# Refining a minibinder against a FimD/PapC C-terminal domain

The starting design is an 87-residue minibinder that lays its second and third helices across the strands and nearby loops of its target, a FimD/PapC C-terminal domain-containing protein from Enterobacteriaceae.

Target sequence: LRRRSGYLITFPMEQERVANVILHDENGQPLPVSSQVFRAGQPPAIVGYDGIAWLENVGEVNHLTVSTPQGKRCTATLTLVAARSHRLETFGPLICQGEQP

Starting binder sequence: SFSKKERKKLYKKQAKELAKAVKEEYPKGSKARTMHMDVDTGELPAPSKEDLKIALRAFKRMAKSKDKDKRKFAKENIKRIEEVLNQ

A model of the two together, with the target as the first chain:
């Protein structure tokens, strides 16, 4: 085993934070299935039913840009609260604020 | 004047960015680049069958994940998409 001072190798590795995020438009409607969620340095995530997207590698503050299949864009910010008790939690609904018409 | 031109440029930019992201996942391109909403509320039409097929492919990839919760999320969406597509 690697020494704790440099590295701890536990397989599976320490879990990257994951979150399900409920995304709504400014009218309170869930974003449509197949919308894509973009974050810097991450591959796009896809929105499923009920506006829910599975996000991996979430940080404390996550800036989301969402594009719908109809070409609309909006932004939202996911901020994690400190007291996570489970590996996977559902957040939101977040209101995805539209870019200027 | 300035805001009208900027809006048209914004739509073209959004369509280009979406097309770029979609081509990684949607080989046939996306209606999203060309669709416009006429309603002031900004409500969007329901996803087309083509959009659902694109999402279905993405969720089928997710369903192969080693993470059981990710597989569950994917399978629930696959089930609902297939119910719509197969009627």
């Amino acid at each position: 085993l690697r020494r704790r001072s440099g590295y701890l190798i536990t397989f599976p590795m320490e879990q990257e934070r994951v979150a399900n995020v409920i995304l709504h438009d400014e009218n309170g409607q869930p974003l449509p299935v197949s919308s894509q969620v973009f974050r810097a340095g991450q591959p796009p995530a896809i929105v499923g039913y009920d506006g829910i997207a599975w996000l991996e590698n979430v940080g404390e503050v996550n800036h989301l840009t969402v594009s719908t299949p109809q070409g609309k864009r909006c932004t939202a910010t996911l901020t994690l609260v400190a007291a996570r008790s489970h590996r996977l939690e559902t957040f939101g609904p977040l209101i995805c604020q539209g870019e200027q018409p | 004047s300035f805001s009208k031109k900027e809006r048209k440029k914004l739509y073209k930019k959004q369509a280009k960015e979406l097309a770029k992201a979609v081509k990684e996942e949607y080989p046939k391109g996306s209606k999203a680049r060309t669709m416009h909403m006429d309603v002031d509320t900004g409500e969007l039409p329901a996803p087309s069958k083509e959009d659902l097929k694109i999402a279905l492919r993405a969720f089928k990839r997710m369903a192969k994940s080693k993470d059981k919760d990710k597989r569950k999320f994917a399978k629930e969406n696959i089930k609902r998409i297939e119910e719509v597509l197969n009627q």

In binder helix 2, L52, A55 and F59 rest against target V33, S34 and I46, respectively. In helix 3, F73 covers target I52, A53 and W54, while N77 hydrogen-bonds to the backbone of target Y49. Salt bridges join binder D67 and D69 to target R87, binder K70 to target E56, and binder R80 to target D50.

All structures and effects on binding here come from prediction, not measurement, and are at best informed estimates. Each round edits the best design so far, the incumbent, and is compared with it. Replacements always refer to binder residues.

## Round 1: K70L

With K70L, the design is predicted to bind far worse. This helix 3 lysine lies against target W54 and pairs with target E56. Leucine keeps the hydrocarbon but lacks the charge, which may be why the variant has no reliable pose. The starting design remains the incumbent.

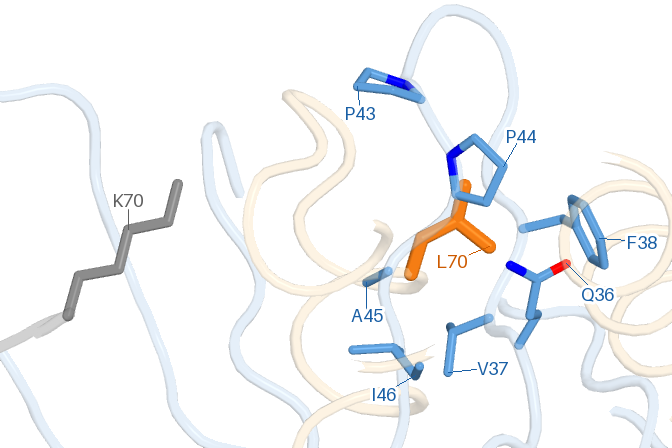
K70L overlaid on the earlier pose near target F38, P44 and I46, with the old side chain gray, the new one orange and target residues blue. Only one of the repeated predictions is pictured each time, with dashes for its possible hydrogen bonds; the text follows the consensus of the predictions, so the two can differ.

## Round 2: A21M and F73L

Together, A21M and F73L make a much poorer predicted binder. A21, in helix 1, has no stable target contact, whereas F73 spans target I52, A53 and W54. Leucine may cover that patch less fully, but the variant cannot be placed with confidence and neither replacement is isolated. Both are dropped.

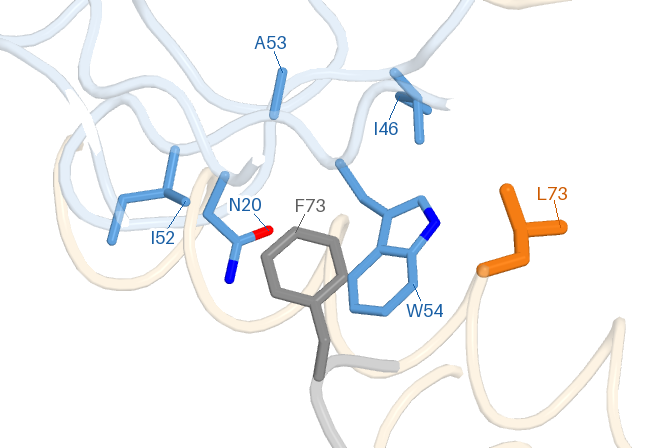
F73L overlaid on the earlier pose, with target I52, A53 and W54.

## Round 3: Q14H and E43R

The pair Q14H and E43R is expected to reduce affinity sharply. Neither Q14 in helix 1 nor E43 in strand 2 touches the target consistently. E43R reverses a charge, but no contact explains why the pose becomes uncertain. The incumbent stays.

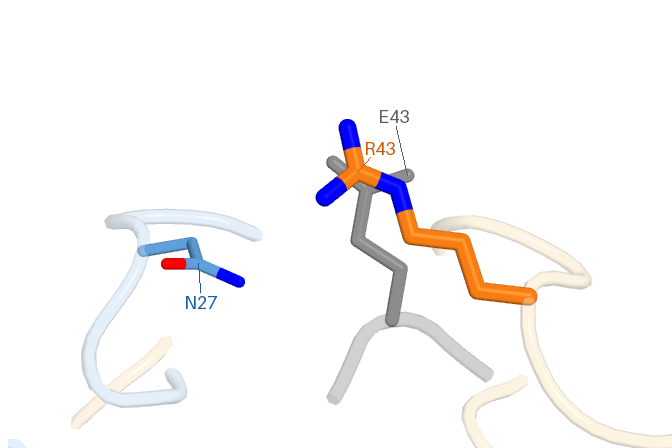
E43R overlaid on the earlier pose, with target N27.

## Round 4: E17D

E17D is predicted to bind much worse. This helix 1 position has no lasting target contact, and the variant has no dependable pose. Aspartate keeps the charge but favors helices less than glutamate, so the cost may lie within the binder. E17 is retained.

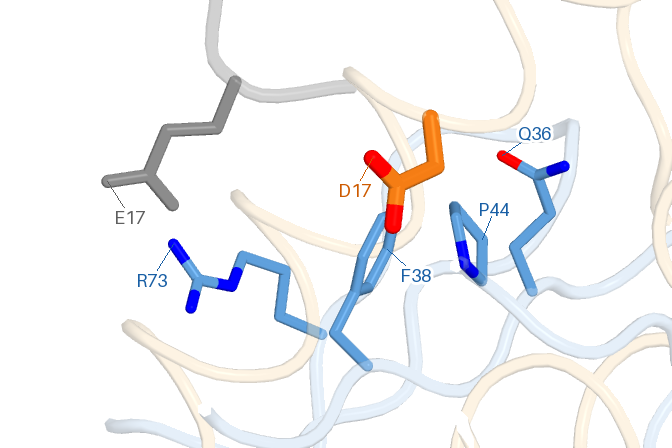
E17D overlaid on the earlier pose, with target Q36, F38, P44 and R73.

## Round 5: R80Y

A large drop in affinity is expected from R80Y. In helix 3, R80 leans on target Y49 and pairs with target D50. Tyrosine could meet the ring but cannot form the salt bridge, which this design may need. No convincing pose emerges, and arginine stays.

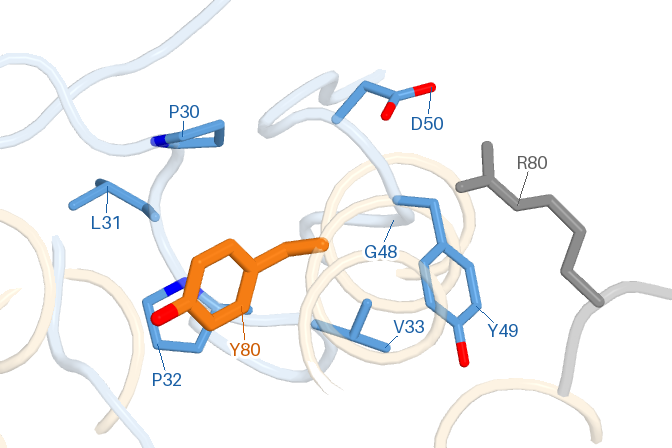
R80Y overlaid on the earlier pose, with target V33, Y49 and D50.

## Round 6: A32S and R80F

Combining A32S with R80F gives a far poorer predicted binder, with no trustworthy pose. A32 sits in a loop without regular target contact. Phenylalanine again removes the charge facing target D50, although the serine could contribute too. Neither is kept.

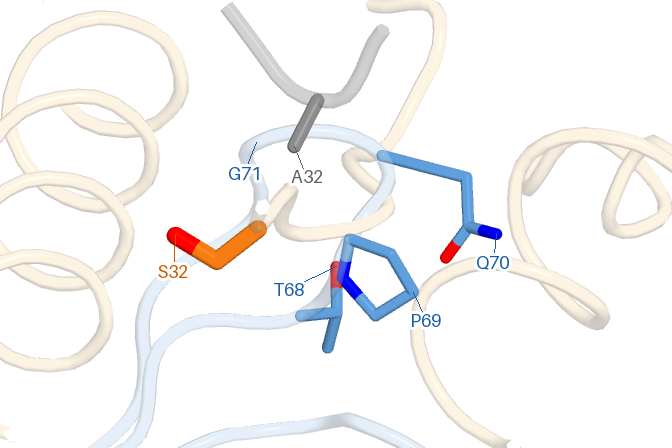
A32S overlaid on the earlier pose, with target P69 and Q70.

## Round 7: F73M and R80A

The design carrying F73M and R80A is predicted to bind far worse. Flexible methionine replaces the ring against target W54, and alanine gives up the arginine's reach toward target Y49 and D50. Either could account for the unresolved pose, and both are discarded.

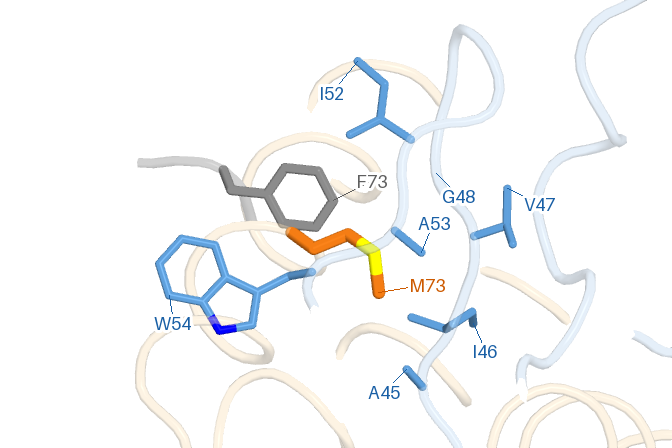
F73M overlaid on the earlier pose, with target I52, A53 and W54.

## Round 8: L18A

L18A is expected to reduce affinity greatly. L18, in helix 1, makes no persistent target contact, yet the variant has no secure placement. Shrinking the side chain might loosen the binder's own packing. The leucine remains.

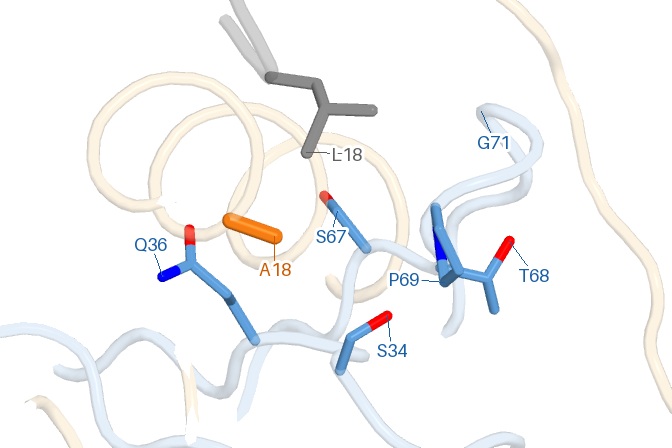
L18A overlaid on the earlier pose, with target S34, Q36 and P69.

## Round 9: F73R

F73R alone yields a much poorer predicted binder, and its pose is uncertain. Arginine brings a charge to the position that covers target I52, A53 and W54. That largely hydrophobic patch probably prefers phenylalanine, consistent with the leucine and methionine variants. The incumbent holds.

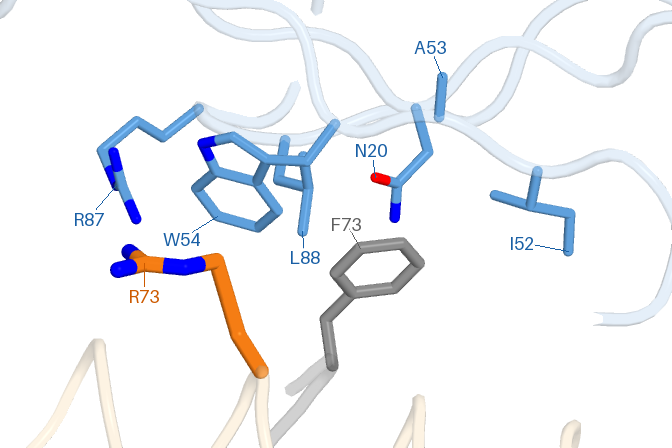
F73R overlaid on the earlier pose, with target I52, W54 and R87.

## Round 10: Y26H and R80L

Predicted binding is far worse with Y26H and R80L. Loop residue Y26 has no steady partner on the target, while leucine at 80 cannot pair with target D50. Without a credible pose or single replacements, their effects cannot be separated. Both are set aside.

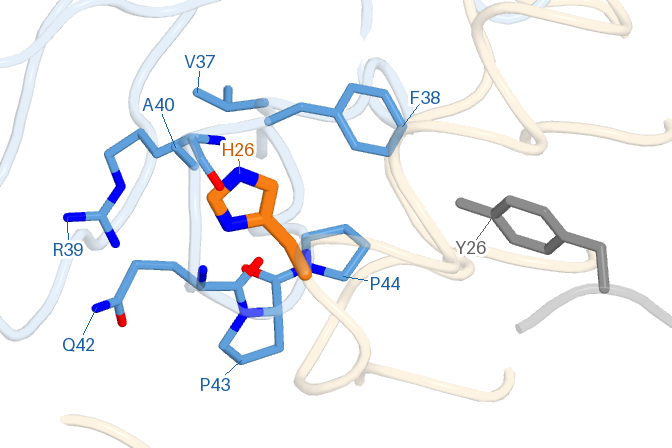
Y26H overlaid on the earlier pose, with target F38, R39 and P43.

## Round 11: D67Q

D67Q is expected to lower affinity substantially. From the loop before helix 3, D67 touches target W54 and pairs with target R87. Neutral glutamine forfeits that salt bridge, a possible reason the variant finds no reliable pose. The starting design is still the incumbent.

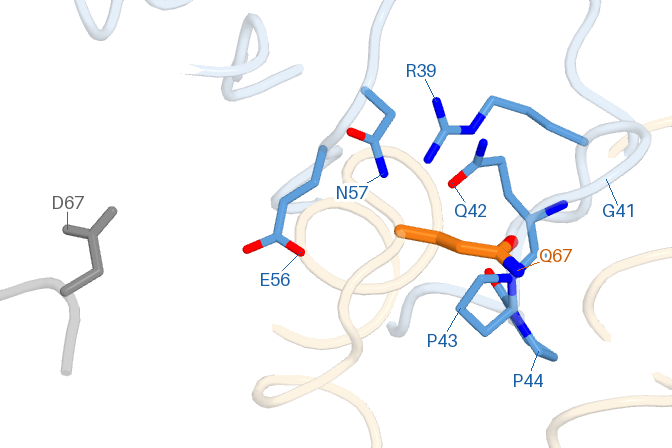
D67Q overlaid on the earlier pose, with target R39, E56 and N57.

## Round 12: T34E

With T34E, the design is predicted to bind far better. The pose shifts, but neither threonine nor glutamate at this loop position contacts the target consistently. The contacts therefore leave the gain unexplained, and the added charge may act indirectly. This variant becomes the incumbent.

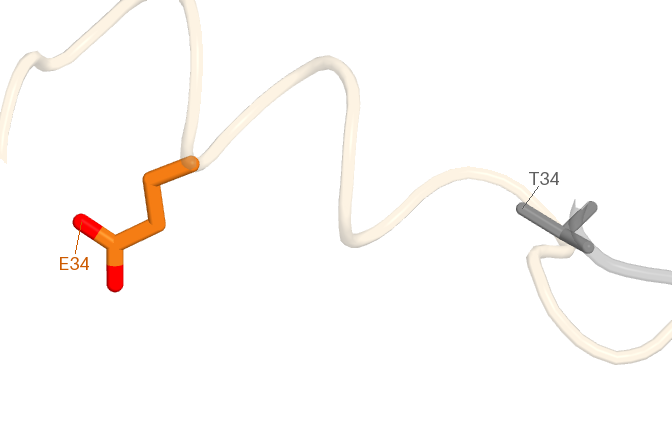
T34E with the old binder overlaid on the new pose, and no target residue near enough to draw.

## Round 13: R80F

On the new incumbent, R80F is predicted to bind worse. Phenylalanine keeps the contact with target Y49 but loses the salt bridge to target D50. As the pose moves, binder E76 and N77 pack against Y49, E76 also hydrogen-bonds to it, and binder I81 lets go. These gains apparently fail to offset the lost charge pair, so R80 stays.

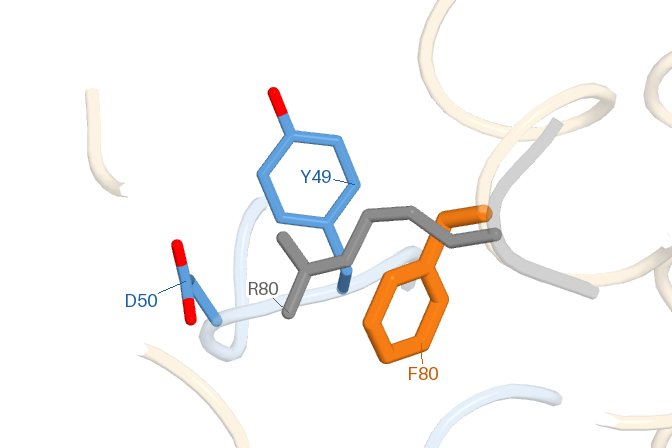
R80F with target Y49 and D50.

## Round 14: F2L

F2L is expected to leave affinity about the same. Although the pose shifts, neither side chain at this position near the N-terminus engages the target steadily. The smaller residue seems tolerated, but the incumbent is unchanged.

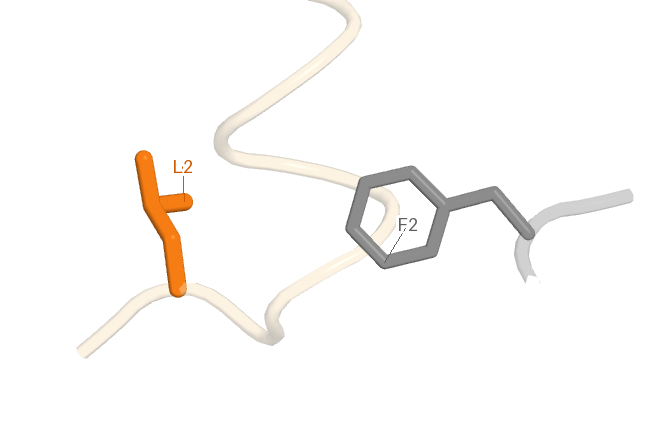
F2L with the old binder overlaid on the new pose, and no target residue close enough to show.

## Round 15: R57K and R80F

R57K with R80F makes a far poorer predicted binder. Position 57, in helix 2, has no stable target contact before or after. F80 again touches target Y49 without pairing with D50. In the shifted pose, binder N77 packs against Y49, but binder I81 leaves it and binder D67 leaves target W54. The drop exceeds that of R80F alone, suggesting an indirect cost from R57K. Neither is carried forward.

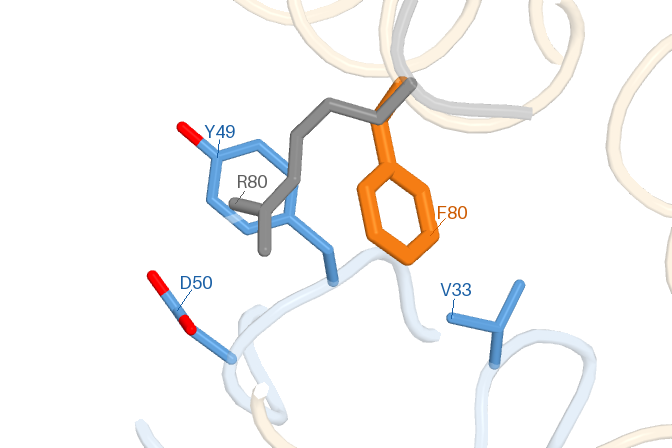
R80F with target V33, Y49 and D50.

## Round 16: P45Y and R80F

P45Y together with R80F is expected to enhance affinity greatly. In strand 2, proline only grazes target Q70, whereas the larger tyrosine lies against it. F80 gives up the salt bridge but now contacts target V33 as well as Y49. The pose adjusts, bringing binder K12, A19 and K28 against target N27, Q29 and Y49, respectively, while binder D67 leaves W54 and I81 leaves Y49.

Since R80F alone is unfavorable on this incumbent, P45Y appears to make the difference. It is never tested alone, so whether F80 helps it is unknown. Both replacements are kept.

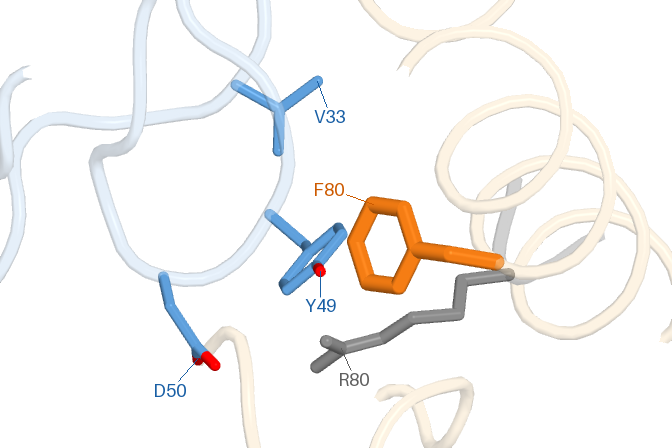
R80F shown alongside target V33, Y49 and D50.

## The resulting design

The best design carries T34E, P45Y and R80F. It is predicted to bind far better than the start, with a confidently modelled interface.

Final binder sequence: SFSKKERKKLYKKQAKELAKAVKEEYPKGSKAREMHMDVDTGELYAPSKEDLKIALRAFKRMAKSKDKDKRKFAKENIKFIEEVLNQ

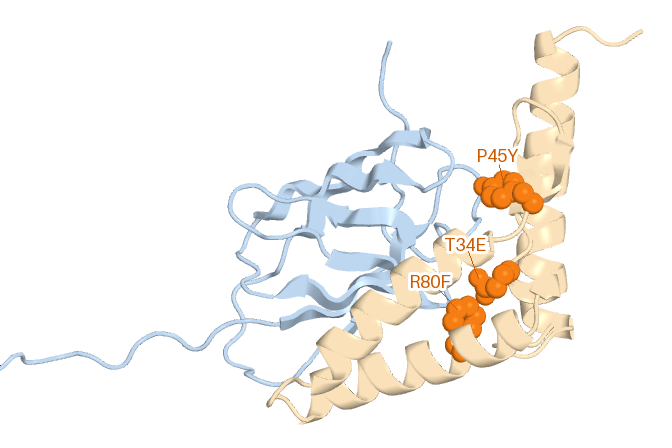
The whole final complex, with the target pale blue, the binder pale orange and the side chains that differ from the start as orange spheres.

## What this target wants

The predictions favor hydrophobic coverage of the target's strands and adjoining loops: binder F73 over I52, A53 and W54, binder F59 against I46 and G48, and binder L52 beside V33. Target Y49 takes hydrogen bonds from binder E76 and N77. Aromatic residues at binder positions 45 and 80 are favored as a pair, meeting target Q70, V33 and Y49.

Around that center, the models favor complementary charges. Binder K70 pairs with target E56, and binder D40 with target K72. Binder K28 and R33 pair with target D50 in the final design, perhaps making R80 dispensable. Glutamate at binder position 34 is favored too, despite ending up near the like charge of D50.

The predictions argue against losing the charge at binder K70, replacing the ring of F73, or removing R80 without a compensating change. D67Q is also disfavored in the starting design, though the final interface no longer relies on a D67 contact. Even positions without steady target contacts call for care, since E17D and L18A each greatly reduce predicted affinity.